User: The target is PTS sugar transporter subunit IIA from a Spirochaetaceae bacterium.

Target sequence: MLKEALSQDLVTVGLSVRNKQEVIDALLDMLCSTGKVKDRRQALQDILANEQRMSTGLEQGIAIPHAKTDAVDEMIACVAVSDRKIDFESIDHKPAHIFIMTLSPKGQTGPHMKFLAEVSRLLKDKKAREKVVAARDSAELFELLTG

Starting binder: LQETFNRIEASLIRAMHIAFNTVPRQETRDQIRELQGAERTLRRIKNAGLDVETAENLLEAADITIELLKDALQ

Modelled complex:
Amino acid sequence: MLKEALSQDLVTVGLSVRNKQEVIDALLDMLCSTGKVKDRRQALQDILANEQRMSTGLEQGIAIPHAKTDAVDEMIACVAVSDRKIDFESIDHKPAHIFIMTLSPKGQTGPHMKFLAEVSRLLKDKKAREKVVAARDSAELFELLTG
Amino acid sequence: LQETFNRIEASLIRAMHIAFNTVPRQETRDQIRELQGAERTLRRIKNAGLDVETAENLLEAADITIELLKDALQ
């Protein structure tokens, strides 16, 4: 699933962002670069609505902003590591620096759940998280996620 | 059928939060039981030939997530 959903253009390191809004905007811009986001405004609204219902900031420095949206016709995803820890307004108030965004059509449940479960399994391992944070470029990060 | 898939999706998201966060061990065990019930439902849906692709994808997600929850209990 990770190999099929990601490409090197959809992973980045050293994301220069200062806050949660900038994280969400940067991740969404990465997804928009695929040409598969038909309506950026709608996608953003759906992400923010989902985040308002429950913060997607997890412990261990990870956030998984995601939404079901009519703005896409297929599940798409991206992964970024920021150059600093960001307050993602998680319930435990711990900052994040590993971000995974997925957008999925509203009528499609299975693929994004499988993707999120697989990435969660990878990132639950402390050594894997350390390698992800230490990745020096997109190619290295892509190999760590898909390898 | 879509309502059932939506409930299972919500359960999987909740389980990922439990697996990554410090929670009481009983909460983790309860979530494992909930996902095992979801797997039984998904197998019935799959065996009935109803939206087999979604059921298979959700079964795979549930298997992985149960593994994460069990590891959190260790």

Model: All structures and binding outcomes here are computed, not measured.

User: What's the verdict on p.Gln2Arg/p.Glu9Gln/p.Asn57Ser? Originally, Gln2 hydrogen-bonds to target Thr109, Glu9 forms a salt bridge with target Lys68, and Asn57 touches target Gly110.

Model: Unfavorable: predicted binding is weaker. Arg2 loses its hydrogen bond, Gln9 trades the salt bridge for a hydrogen bond, and Ser57 keeps its contact. The lost polar interactions may matter, but no edit is isolated.

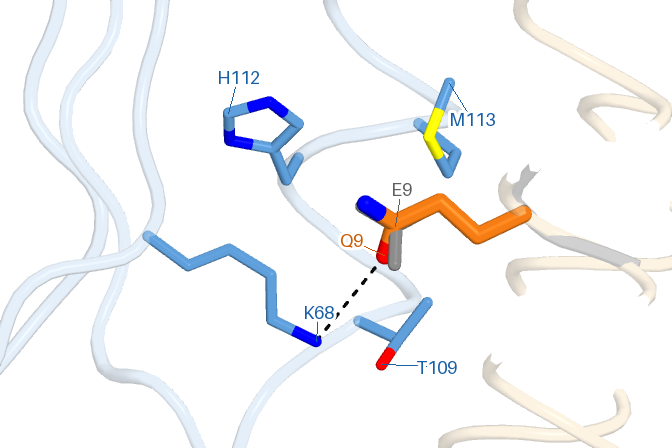
Binder edit p.Glu9Gln near target Lys68, Thr109 and Met113, with the old side chain gray, the new one orange and target residues blue. Dashes in these pictures mark polar contacts in a single prediction; some don't hold up in repeat predictions, and the text doesn't count them.

User: Does p.Met16Leu/p.Glu67Trp/p.Leu68Asn improve binding? On the target, Met16 touches Leu116 and Ala117, Glu67 pairs with Arg121, and Leu68 lies against Ser120, Arg121 and Lys124.

Model: No, it is predicted to bind worse. Leu16 retains only target Leu116 and Asn68 only target Lys124, while Trp67 touches target Arg121 without a salt bridge. Thinner packing along this target helix probably contributes.

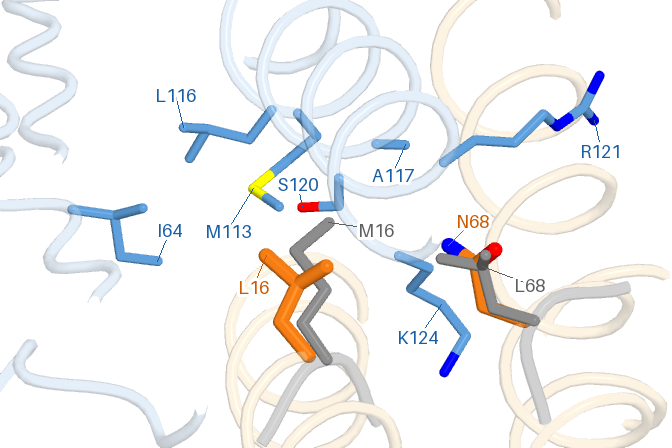
Edits p.Leu68Asn and p.Met16Leu near target Leu116, Ala117, Arg121 and Lys124.

User: Does p.Glu9Ser bring stronger binding? Besides pairing with target Lys68, Glu9 touches target Thr109 and Met113.

Model: No, predicted binding roughly matches the working design, still the starting sequence. Ser9 keeps only target Met113. The salt bridge seems dispensable, perhaps because water competes for those charges.

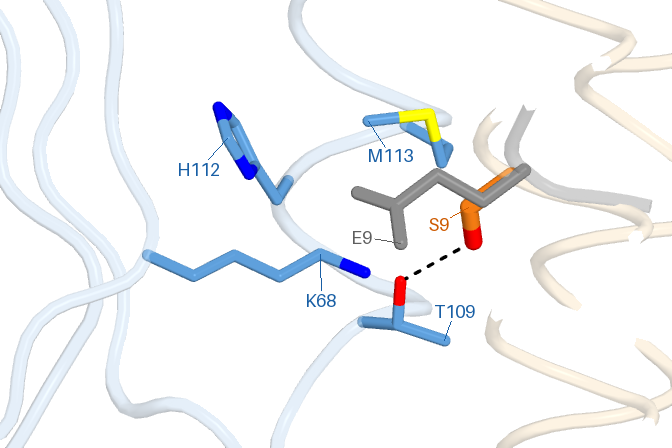
Edit p.Glu9Ser near target Lys68, Thr109 and Met113.

User: Would p.Gln2Leu/p.Asn57His/p.Ile64Phe strengthen the grip? Gln2 bonds to target Thr109, Asn57 meets target Gly110, and binder Ile64 touches target Ala117, Glu118 and Arg121.

Model: No, the modelled grip weakens greatly. Leu2 exchanges the bond for contact with target Gly107, His57 adds target Pro111, and Phe64 keeps the same partners. The rings may fit poorly, but contacts alone don't explain so large a drop.

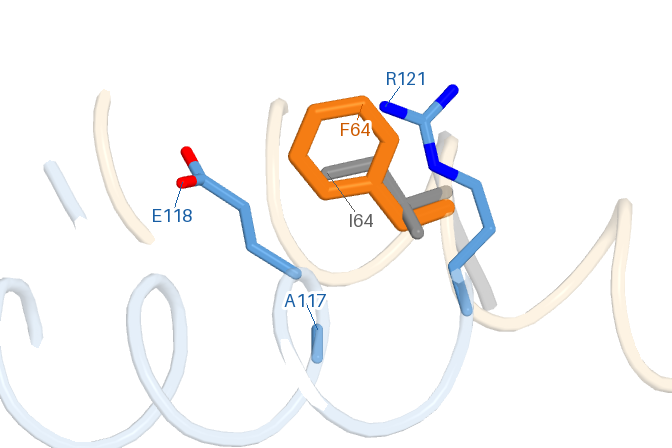
Edit p.Ile64Phe near target Ala117, Glu118 and Arg121.

User: Is the p.Phe20Ala candidate worse than the working design? Phe20, on the binder's first helix, sits among target Leu58, Gln60, Ile62, Ser120, Leu123 and Lys124.

Model: Yes, it is predicted to be far worse. Ala20 reaches only target Leu58, and binder Asn21 loses its hydrogen bond to the backbone of target Glu59. The ring apparently fills a largely hydrophobic pocket that a methyl group cannot.

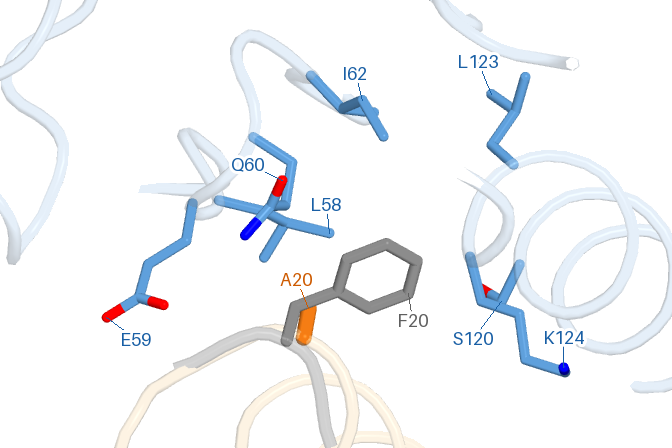
Edit p.Phe20Ala near target Leu58, Ile62, Leu123 and Lys124.

User: How does p.Thr4Ile/p.Asn57Leu/p.Ala72Lys affect binding? Thr4 and Ala72 have no steady target contact, and Asn57, on the third helix, touches only target Gly110.

Model: Favorably: predicted binding improves greatly, and this becomes the working design. Leu57 spans target Gly110, Pro111 and Lys114, while Ile4 and Lys72 make no steady contact. Binder Thr22 gains a hydrogen bond to target Glu59, and binder Glu67 loses its salt bridge. Leucine's nonpolar packing is a plausible cause, though the other edits could help indirectly.

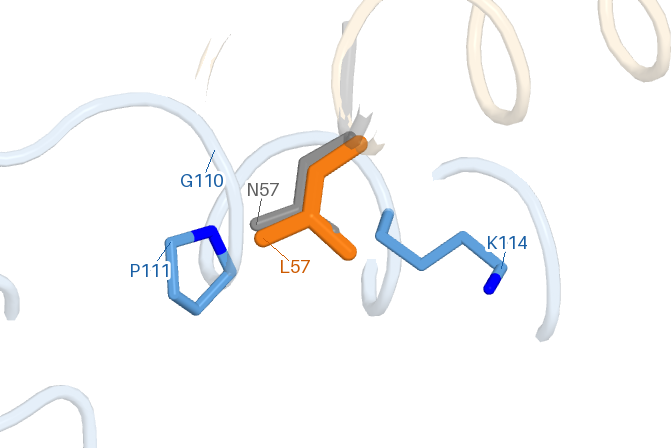
Edit p.Asn57Leu near target Gly110, Pro111 and Lys114.

User: What's the verdict on p.Asn21Tyr? Asn21, in a binder loop, hydrogen-bonds to the backbone of target Glu59.

Model: Unfavorable: predicted binding is much weaker. Tyr21 bonds to the backbone of target Gly57 instead and touches target Leu58, Glu59 and Ile91, while binder Thr22 loses a hydrogen bond to Glu59. The bulky ring likely disrupts a close polar fit between the loops.

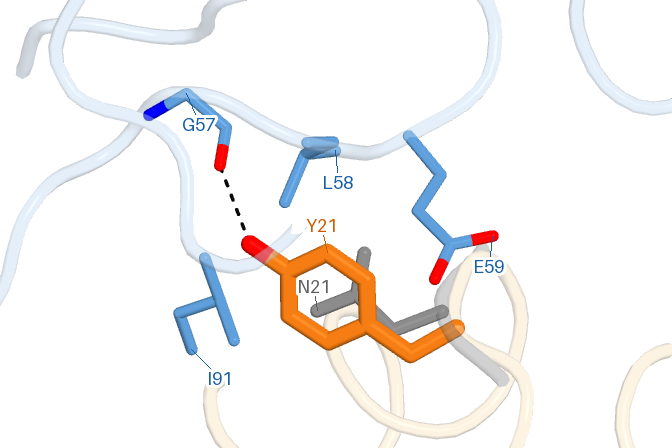
Edit p.Asn21Tyr near target Gly57, Leu58, Glu59 and Ile91.

User: Does p.Phe5Leu/p.Met16Glu/p.Thr54Asp bind better? Phe5 grazes target Thr109, Met16 touches target Leu116 and Ala117, and Thr54 skims target Thr109 and Gly110.

Model: No, predicted binding stays about the same, so the edits aren't kept. Leu5 remains marginal. Glu16 loses target Ala117 but hydrogen-bonds to target Ser120, and Asp54 bonds to target Thr109 and Gly110. The new bonds may only repay the cost of stripping water from two charges.

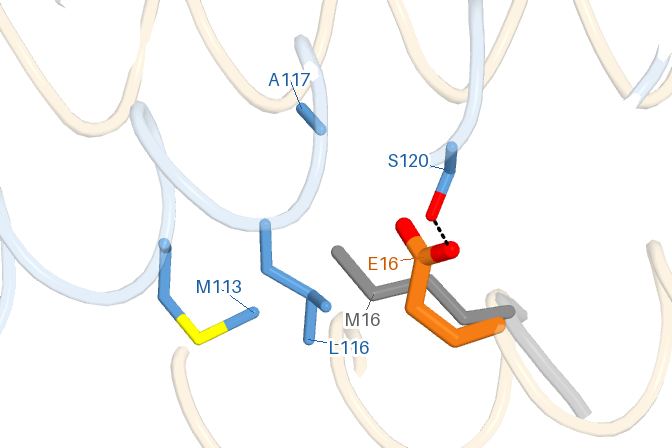
Edit p.Met16Glu near target Leu116, Ala117 and Ser120.

User: Does p.Met16Gln/p.His17Trp/p.Thr22Lys bring stronger binding? On the target, Met16 meets Leu116 and Ala117, His17 touches Met54 and Leu58, and Thr22 bonds to Glu59 through backbone and side chain.

Model: No, predicted binding weakens sharply. Gln16 loses target Ala117, Trp17 swaps target Met54 for Ile91, and Lys22 keeps only the backbone bond. Since the previous candidate tolerates a polar residue at 16, the other two edits are likelier suspects.

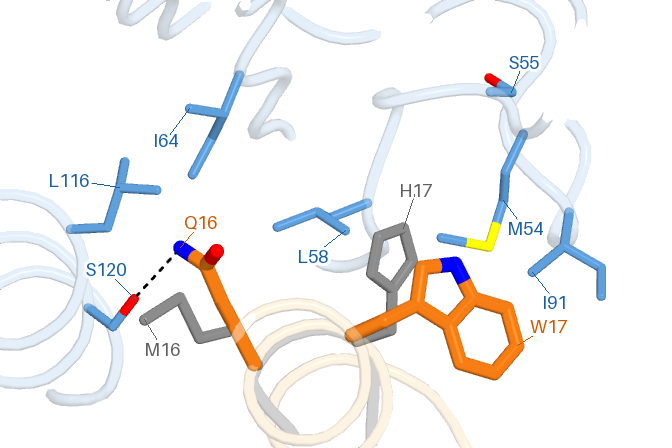
Edits p.His17Trp and p.Met16Gln near target Met54, Leu58, Ile91 and Leu116.

User: Would p.Asn21Leu/p.Thr54Ser/p.Leu57Met tighten the grip? Asn21 bonds to target Glu59, Thr54 skims target Thr109 and Gly110, and Leu57 covers target Gly110, Pro111 and Lys114.

Model: No, the modelled grip weakens. Leu21 touches target Glu59 and Ile91, but its side chain cannot hydrogen-bond, and Met57 loses target Lys114. These losses may outweigh Ser54's new bond to the backbone of target Thr109.

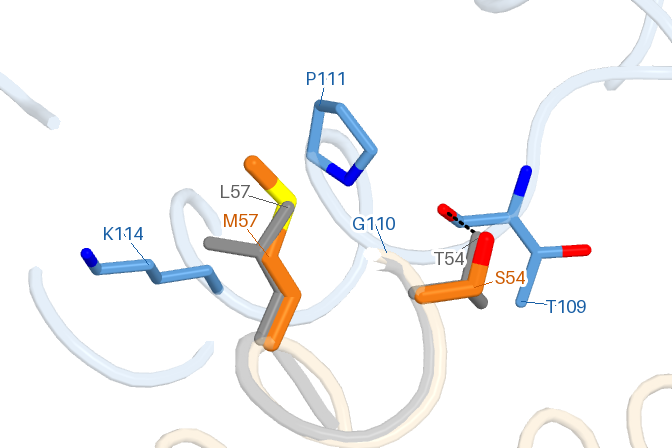
Edits p.Leu57Met and p.Thr54Ser near target Thr109, Gly110, Pro111 and Lys114.

User: Is p.Phe20Tyr/p.Thr22Glu/p.Leu68Arg worse than the working design? Phe20 fills the pocket by target Ile62 and Leu123, Thr22 bonds to target Glu59, and Leu68 touches target Ser120, Arg121 and Lys124.

Model: Yes, far worse by prediction, and the complex is too uncertain to assign contacts. Chemistry suggests possible problems: a hydroxyl in a greasy pocket, and like charges facing each other at binder positions 22 and 68.

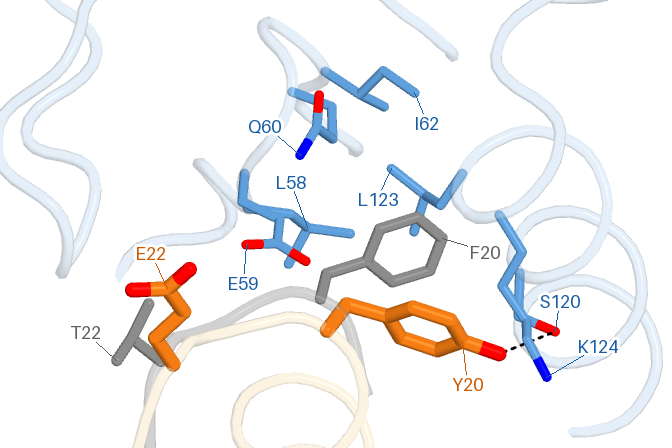
Edits p.Phe20Tyr and p.Thr22Glu near target Glu59, Ile62 and Leu123.

User: How does p.Thr22Asn/p.Leu57Gln/p.Ile64Lys affect binding? Thr22 bonds to target Glu59, Leu57 covers target Gly110, Pro111 and Lys114, and binder Ile64 touches target Ala117 and Arg121.

Model: Unfavorably: predicted binding suffers badly. Asn22 keeps only the backbone bond, Gln57 retains the same partners, and Lys64 exchanges its packing for a salt bridge with target Glu118. Polar side chains may be poor substitutes for this helix's nonpolar ones.

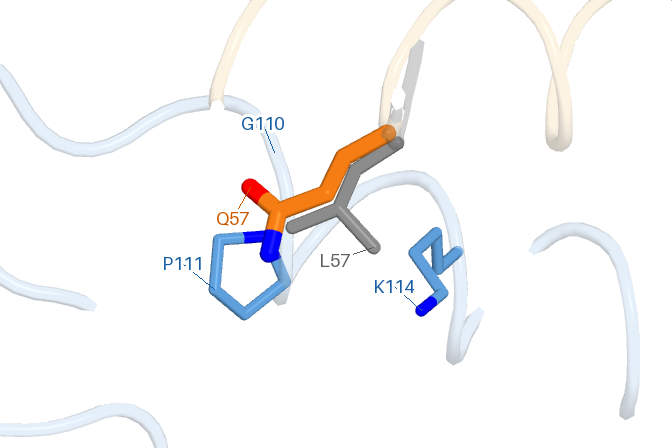
Edit p.Leu57Gln near target Gly110, Pro111 and Lys114.

User: What's the verdict on p.Thr65Tyr? Thr65, on the third helix, only brushes target Ala117.

Model: Favorable: predicted binding is stronger, and the edit joins the working design. Tyr65 lies against target Ala117 and Ser120, hydrogen-bonding to Ser120 and the backbone of target Leu116 and Ala117. Binder Met16 gives up target Ala117. Tyrosine's length probably bridges a gap that threonine cannot.

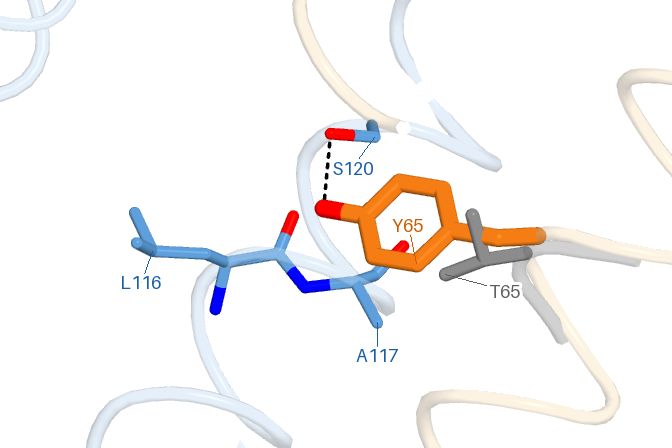
Edit p.Thr65Tyr near target Leu116, Ala117 and Ser120.

User: Does p.Ile13Glu/p.Asn21His/p.Thr22Ser bind better? Ile13 touches target His66 and Met113, while Asn21 and Thr22 bond to target Glu59.

Model: No, it is predicted to bind worse. Glu13 gains a salt bridge with target Arg53 and a hydrogen bond to target His66, but leaves target Met113. Neither His21 nor Ser22 bonds to target Glu59, which again suggests that this polar anchor matters.

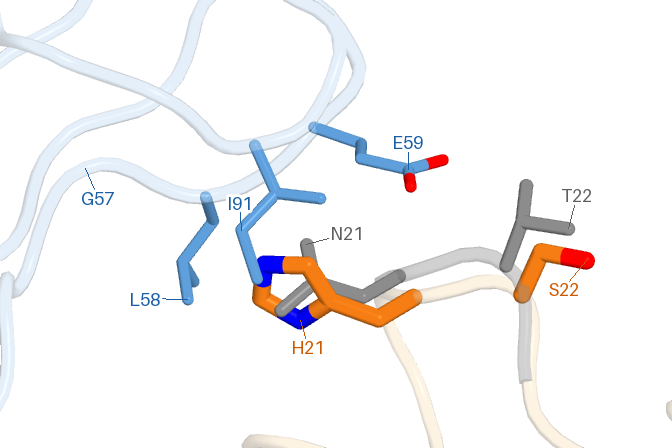
Edits p.Asn21His and p.Thr22Ser near target Leu58 and Glu59.

User: Does p.Met16Ile/p.Ala19Val/p.Thr22Pro bring stronger binding? On the target, Met16 touches Ile64 and Leu116, Ala19 grazes Lys124, and Thr22 bonds to Glu59.

Model: No, predicted binding falls steeply. Ile16 adds target Leu58, and Val19 gains packing and a backbone bond with target Lys124. Pro22, however, has neither a backbone NH nor a hydroxyl to offer target Glu59, which may outweigh those gains.

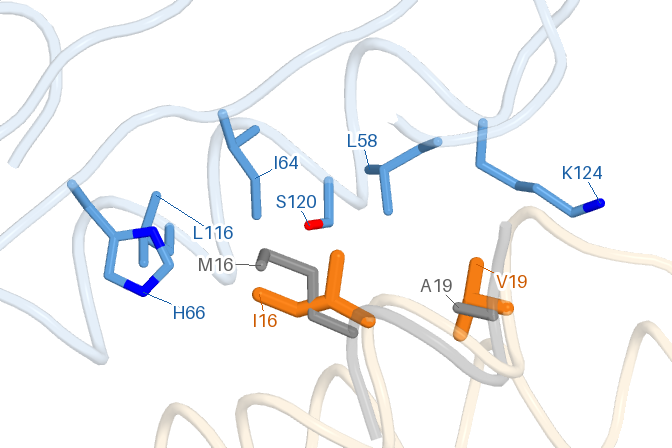
Edits p.Met16Ile and p.Ala19Val near target Leu58, Ile64, Leu116 and Lys124.

User: Would p.Phe5Tyr/p.Leu57Ile/p.Ile64Val strengthen the grip? Phe5 grazes target Thr109, Leu57 covers target Gly110, Pro111 and Lys114, and binder Ile64 touches target Ala117, Glu118 and Arg121.

Model: No, the modelled grip weakens. Tyr5 settles against target Thr109, but Ile57 loses target Pro111 and Val64 loses target Glu118. Shape and reach seem to matter even among similar nonpolar residues.

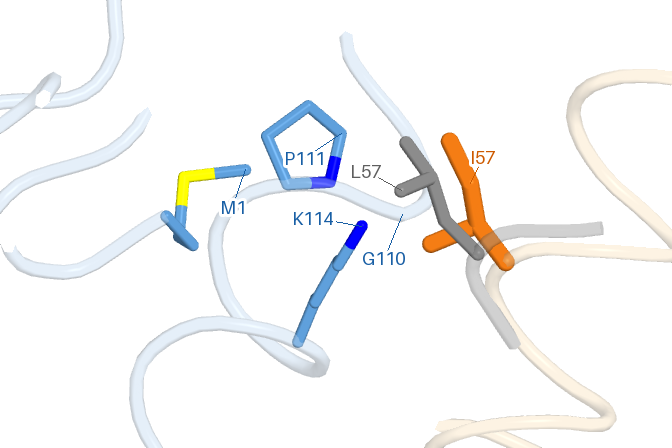
Edit p.Leu57Ile near target Gly110, Pro111 and Lys114.

User: Which design comes out best, and what does this target want?

Model: The best carries p.Thr4Ile/p.Asn57Leu/p.Thr65Tyr/p.Ala72Lys and is predicted to bind far better than the start.

Its sequence: LQEIFNRIEASLIRAMHIAFNTVPRQETRDQIRELQGAERTLRRIKNAGLDVETAELLLEAADIYIELLKDKLQ

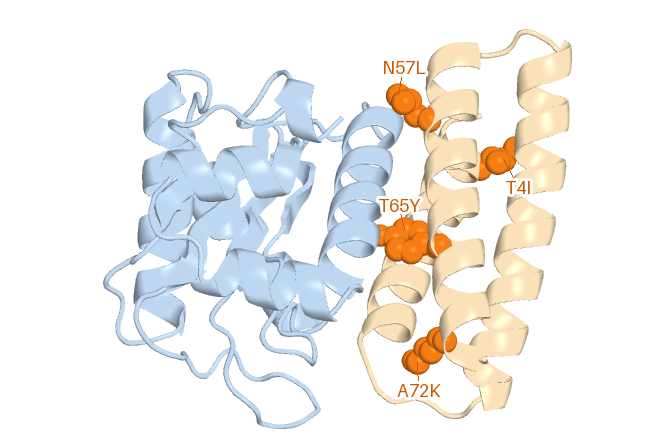
The final complex, with the target pale blue, the binder pale orange and side chains that differ from the start as orange spheres.

Single edits give the clearest evidence. The predictions favor phenylalanine at binder position 20 for the hydrophobic pocket, compact asparagine at 21 for the backbone of target Glu59, and tyrosine at 65 for packing and hydrogen bonds around target Ser120. Binder Glu9's salt bridge appears optional.

Combined edits suggest keeping binder Thr22 for its bonds to target Glu59, and binder Leu57, Ile64 and Leu68 as a nonpolar ridge along the target helix from Gly110 to Lys124. Binder Leu12, Ile13, Leu58 and Ala61 cover target Met113, though none is tested alone.

The predictions argue against shrinking binder Phe20, breaking the hydrogen bonds to target Glu59, or trading close nonpolar packing for extra salt bridges.